The starting design is a 72-residue helical minibinder set against a DUF2577 domain-containing protein from an unclassified Bacillus. All structures and binding effects described here are predicted, and none has been measured.

Target: MSFPGLINFIQEVSKQTNMNFVFSGEVTSASPLVVRTNDIDLDKEELKIATSAKSGLATGDEVLLIKQGAFFIVVAKVEEVT

Starting design: SVMDEMEREFIEDAKDLGEENLKIARQMFRFIYRAFAKRNGVDPENLPEEIREEFRELAKDLLAFLREVFLN

The two are predicted to dock like this:
Amino acid sequence: MSFPGLINFIQEVSKQTNMNFVFSGEVTSASPLVVRTNDIDLDKEELKIATSAKSGLATGDEVLLIKQGAFFIVVAKVEEVT
Amino acid sequence: SVMDEMEREFIEDAKDLGEENLKIARQMFRFIYRAFAKRNGVDPENLPEEIREEFRELAKDLLAFLREVFLN
């Protein structure tokens, strides 16, 4: 996804409303990919990554996650809109 | 209601996501629609026409995003 404004809007909405399938996370390791959300580390057994989000993730990056069944999908890096 | 009409249009365009993903798409549409209406200070049950057009453009972006997420 290349719509930073939309991603930020979705994240803002998820903070104001209980969207129980949308989560924020932080990349704690880029290779292998590990993302922390709510003090839980997610790895390859619980993560998927959207094709558009595959590149450019680094430790410390904030990401948006969508829960789909037993997996969390990393759908976008979250960046500040300037 | 306007929301119900626009939701039906959105879901028709999004049906290629499959039944499992459509549940998520519908929930996301509803949250985004209400947040958009609130941000514009308008009644979500009766959006002015120019606000409807603006939201239709946003909904196209949302659909493209969901396709990237779910269809890879």

The binder meets the target with its second and third helices. The second lies along a target helix bearing F9, I10 and V13, and the loop from T17 to F21 that follows. The third covers target I7 and I10 and the strand residues I66, I73 and V75. Polar contacts link binder N21 to target Q68, binder R39 to target E12, and binder E68 to target S52.

Each round makes one change to the template, the best design so far. Below, residues belong to the binder unless assigned to the target.

## Round 1: F31->Y

F31, in the second helix, rests against target T17 and M19. In summary, F31->Y is a large predicted improvement, and the variant becomes the template.

Tyrosine keeps those contacts, adds target N18 and F21, and hydrogen-bonds to the backbone of target N18. Elsewhere, L58 meets target F9, while F70 loses its packing against target Q68. The hydroxyl probably anchors the ring to the loop without sacrificing its nonpolar surface.

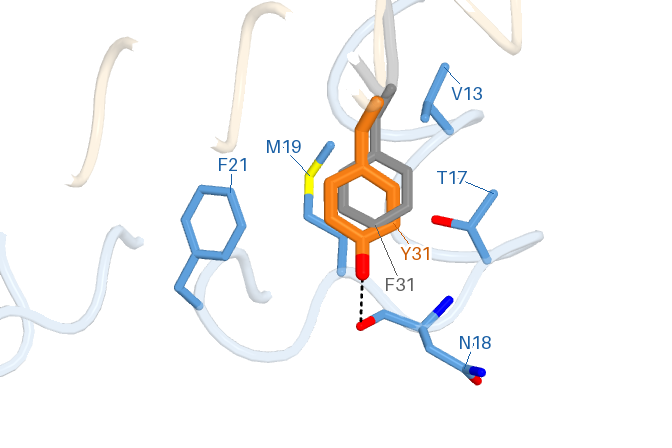
F31->Y beside target V13, T17, N18, M19 and F21, with the old side chain in gray, the new one in orange and target residues in blue. Dashes in these pictures mark polar contacts in a single prediction; some don't hold up in repeat predictions, and the text doesn't count them.

## Round 2: E68->I

E68, in the third helix, grazes target S52 in the template. What E68->I does is sharply reduce predicted binding.

The variant cannot be placed reliably on the target. Isoleucine may be ill-suited beside a serine hydroxyl, though so light a contact hardly explains the size of the loss.

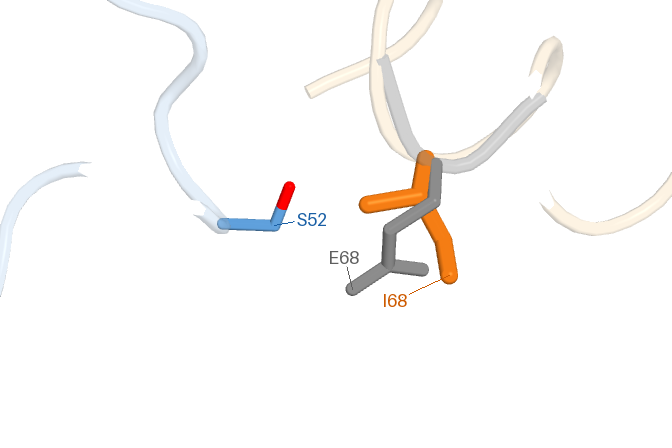
E68->I near target S52, with the variant laid onto the template's pose.

## Round 3: L62->W

L62, in the third helix, lies just within reach of target L6 and I10. The binder is altered by L62->W, and its modelled grip is thereby greatly loosened.

No dependable binding mode emerges. The bulky indole may not fit where leucine does, either against the target helix or within the binder.

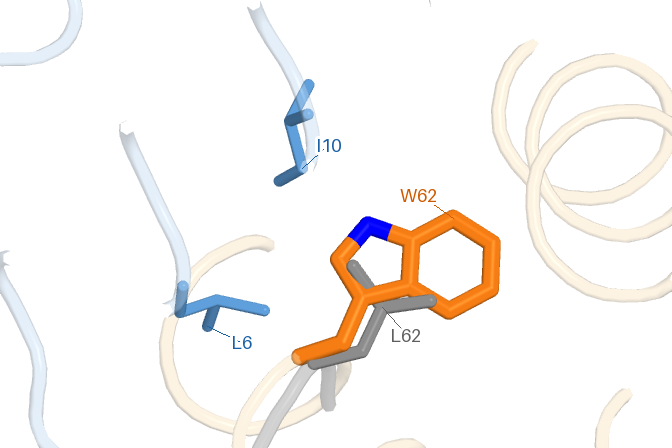
L62->W beside target L6 and I10.

## Round 4: Y31->K

Y31 lies along target T17, N18, M19 and F21 and bonds to the loop's backbone. The computed outcome of Y31->K is a strongly destabilized complex.

Lysine retains only target M19. F65, V69 and F70 pick up target I66, I73 and Q68 respectively, but this does not compensate. A flexible, charged chain apparently cannot replace the ring and its hydrogen bond.

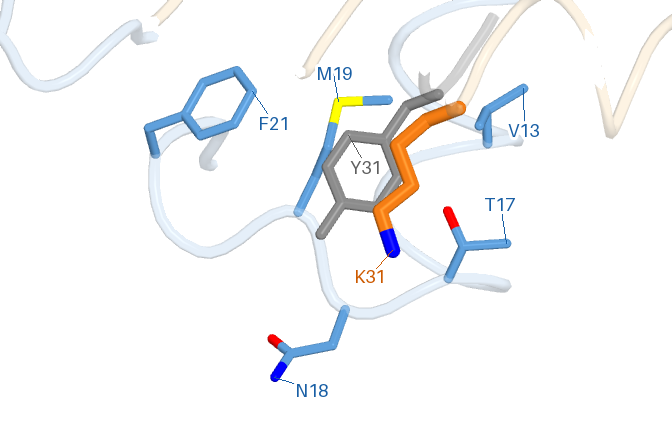
Y31->K beside target V13, T17, N18, M19 and F21.

## Round 5: V69->L

V69, in the third helix, sits against target V75. The V69->L variant is predicted to bind much worse.

Its position on the target becomes uncertain. Leucine is also hydrophobic but reaches farther, which suggests little spare room against the strand.

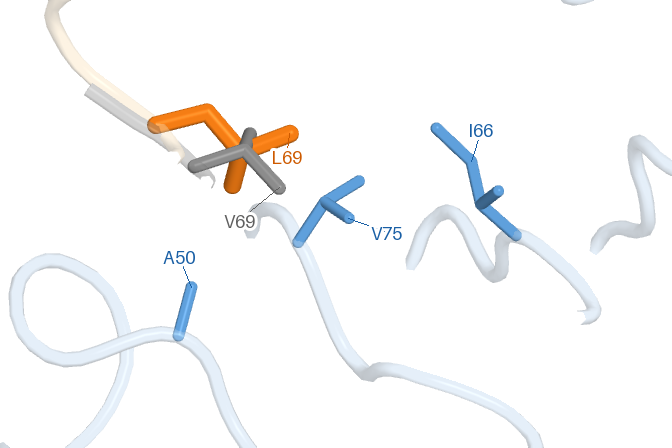
V69->L beside target A50, I66 and V75.

## Round 6: N21->E

N21, in the second helix, hydrogen-bonds to target Q68. N21->E appears to impair predicted binding severely.

The model settles on no clear arrangement. Glutamate is longer, negatively charged and unable to donate a side-chain hydrogen bond, any of which could upset the pairing.

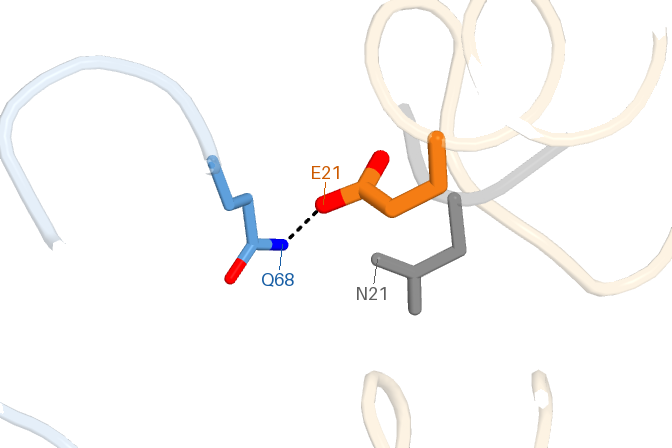
N21->E beside target Q68.

## Round 7: R39->S

R39, in the second helix, leans on target F9 and forms a salt bridge with target E12. In summary, R39->S is a major predicted setback.

The variant has no well-defined placement. Serine probably fails on both fronts, lacking the length to cover the ring and the charge to pair with the glutamate.

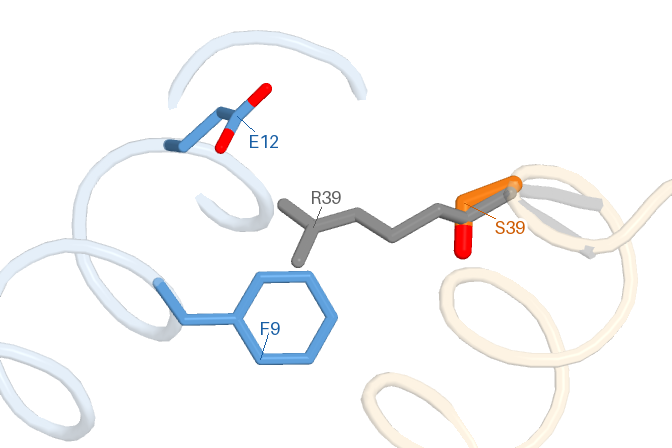
R39->S near target F9 and E12, with the variant laid onto the template's pose.

## Round 8: E20->K

E20, in the second helix, lies against target Q68. What E20->K does is leave predicted binding about as it was, so the template keeps glutamate.

Lysine makes the same contact. Tolerance of a charge reversal suggests that it depends on the side chain's hydrocarbon stem rather than its tip.

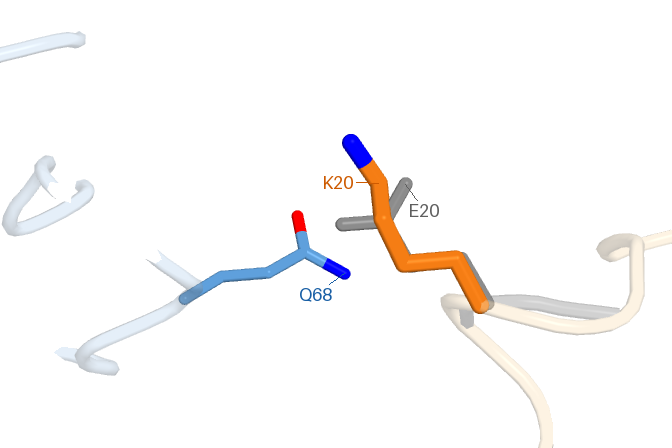
E20->K beside target Q68.

## Round 9: N21->A

The template still holds N21, hydrogen-bonded to target Q68. The binder is altered by N21->A, and its modelled grip is thereby loosened.

Alanine only brushes target Q68 and cannot make the bond. The penalty is milder than with glutamate, suggesting that the bond helps and that a mismatched charged group costs more than a small, neutral one.

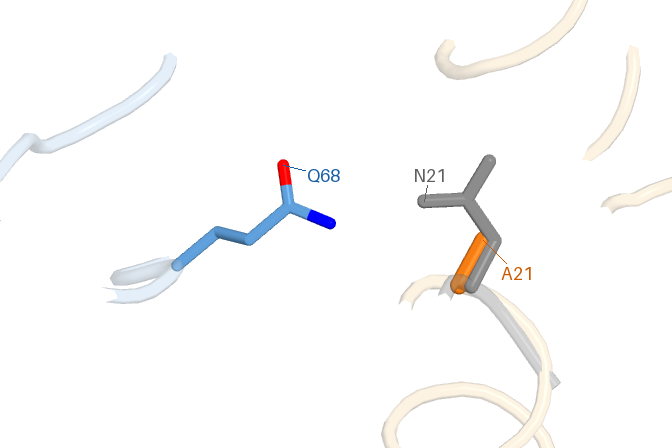
N21->A beside target Q68.

## Round 10: V69->Y

V69 remains in contact with target V75. The computed outcome of V69->Y is a far less stable complex.

No trustworthy binding geometry is found. Together with the leucine result, this points to a space that takes valine but not larger side chains.

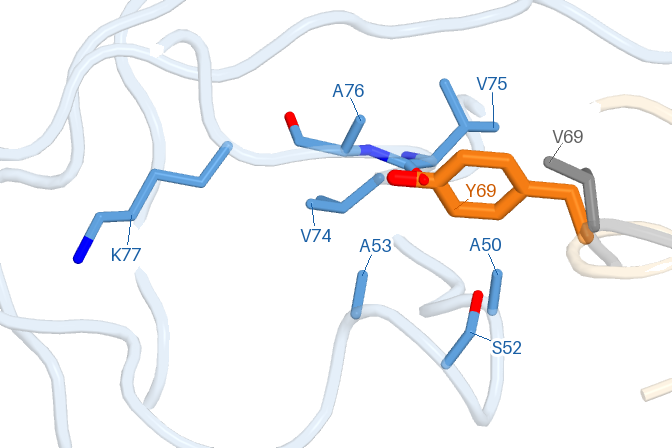
V69->Y near target A50, S52, V75 and their neighbors, with the variant laid onto the template's pose.

## Round 11: I24->F

I24, in the second helix, nestles among target F21, I66 and Q68. The I24->F variant is expected to bind much worse.

Phenylalanine keeps target F21 and I66 but loses Q68, and M28 comes away from target F21. The rigid ring probably disturbs packing that the smaller isoleucine allows.

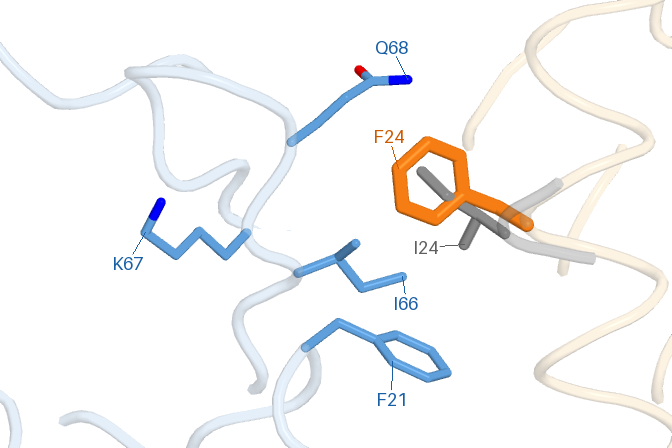
I24->F beside target F21, I66, K67 and Q68.

## Round 12: F70->M

F70, near the end of the third helix, makes glancing contact with target Q68 and I73. F70->M appears to impair predicted binding heavily.

The variant cannot be docked with confidence. The light contacts do not explain this, though the ring may help hold the binder's helices in place.

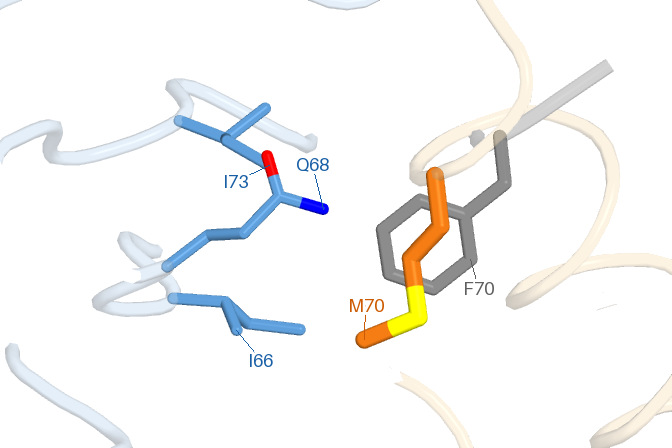
F70->M beside target I66, Q68 and I73.

## Round 13: F36->Y

F36, in the second helix, only skims target F9. In summary, F36->Y is a predicted improvement, and the template now carries both Y31 and Y36.

Tyrosine rests more fully against target F9. No hydrogen bond to the target appears, so the gain probably comes from a better-seated ring.

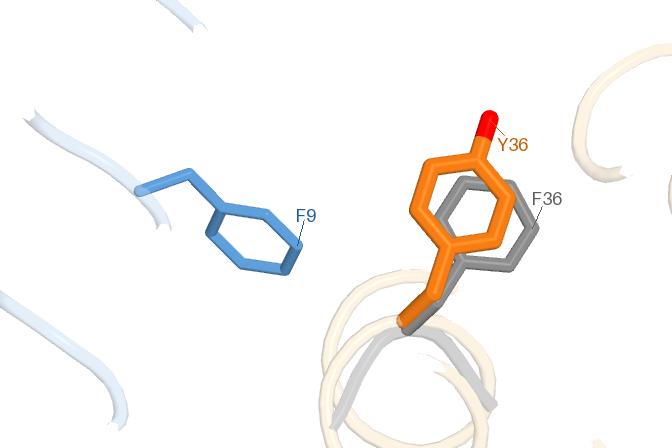
F36->Y beside target F9.

## Round 14: F65->W

F65, in the third helix, sits among target F3, I7, I10 and V75. What F65->W does is greatly reduce predicted binding.

Tryptophan keeps these contacts and adds target L64, but Y36 loses its packing against target F9. The larger ring may shift the binder, gaining contact locally at the expense of the overall fit.

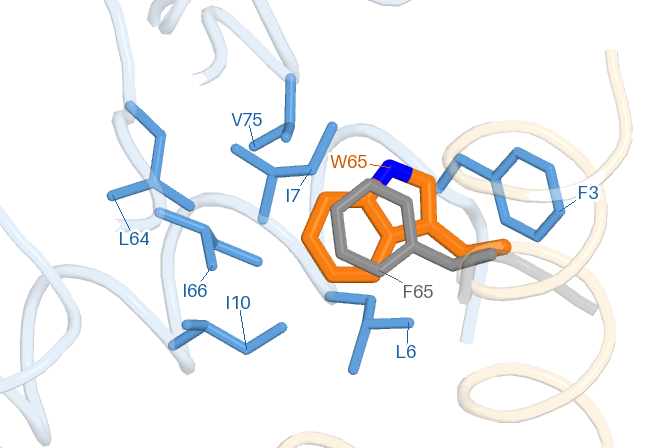
F65->W among target F3, L6, I7, I10, L64, I66 and V75.

## Round 15: L62->E

L62 still lightly touches target L6 and I10. The binder is altered by L62->E, and its modelled grip is thereby much weakened.

No reliable complex is obtained. A carboxylate is probably costly in these nonpolar surroundings. With the tryptophan result, this suggests that both size and hydrophobicity matter here.

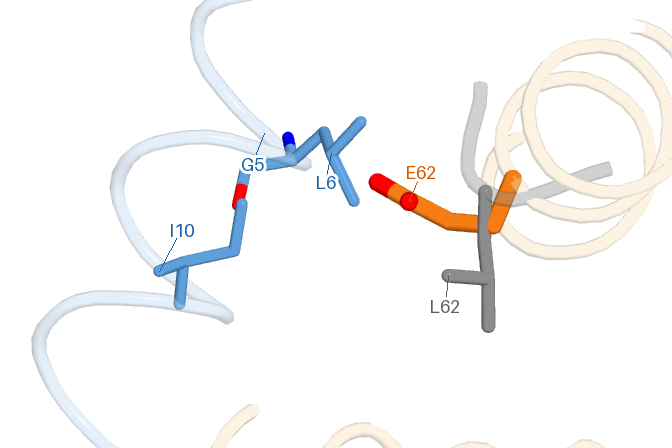
L62->E beside target G5, L6 and I10.

## Round 16: I32->L

I32, in the second helix, covers target F9, I10 and V13. The computed outcome of I32->L is an essentially unchanged complex, and the template keeps isoleucine.

Leucine touches the same residues. This patch seems to accept either branching pattern when size and hydrophobicity are preserved.

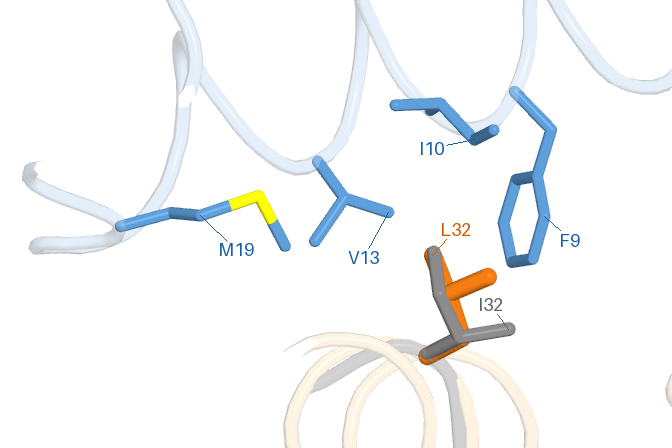
I32->L beside target F9, I10, V13 and M19.

## Round 17: M28->Q

M28, in the second helix, bridges target I10 and F21. The M28->Q variant is predicted to bind far worse.

Where it would sit is unclear. Glutamine is similar in length, so the likely problem is a polar amide between hydrophobic side chains.

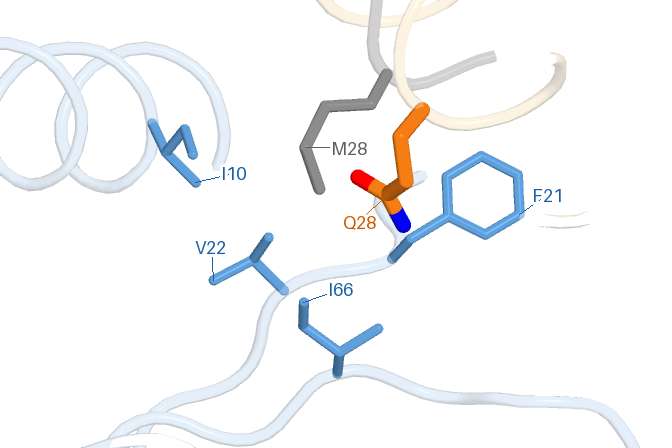
M28->Q beside target I10, F21, V22 and I66.

## Round 18: A35->M

A35, in the second helix, abuts target V13. A35->M appears to impair predicted binding.

Methionine reaches target F9 and Q16 as well as V13, but I32 loses target V13. The longer chain may displace its neighbor or hold the helices apart.

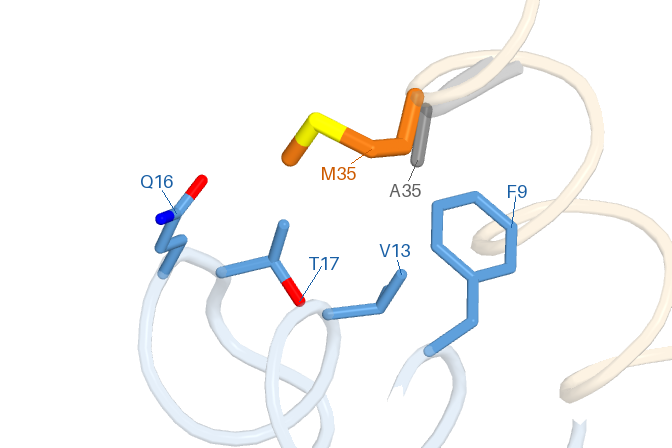
A35->M beside target F9, V13, Q16 and T17.

## The final design

The best design carries F31->Y and F36->Y. It is predicted to bind far better than the start, with a confidently modelled interface.

Final design: SVMDEMEREFIEDAKDLGEENLKIARQMFRYIYRAYAKRNGVDPENLPEEIREEFRELAKDLLAFLREVFLN

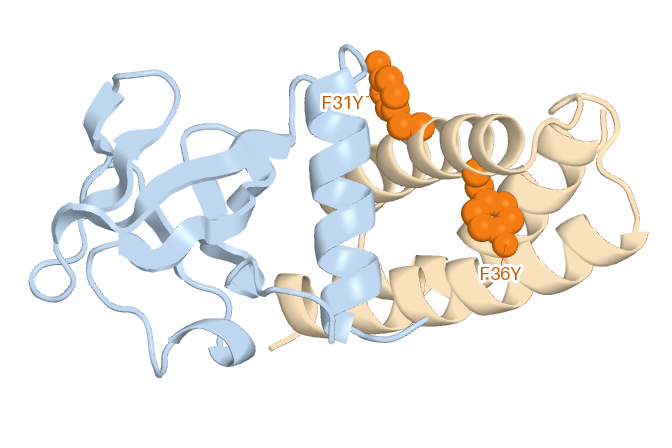
The whole final complex, with the target in pale blue, the binder in pale orange and the side chains that differ from the start as orange spheres.

## What the target favors

The predictions favor a closely fitted hydrophobic surface with tyrosine at positions 31 and 36. Y31 covers the target's T17 to F21 loop and bonds to its backbone, while Y36 rests on target F9. Between and around them, they favor isoleucine at 24, methionine at 28, isoleucine or leucine at 32, and a small alanine at 35. The third helix does best with L62, F65, V69 and F70, facing the target's helix and strands.

Among polar positions, the predictions favor N21 for its hydrogen bond to target Q68, E68 beside target S52, and R39 over target F9, although its salt bridge is absent from the final model. Position 20 accepts either charge.

They disfavor added bulk at 24, 35, 62, 65 and 69, glutamine at 28, lysine at 31 and glutamate at 62. Light contact does not mark a position as free to change, and extra contacts from a larger side chain can cost packing elsewhere.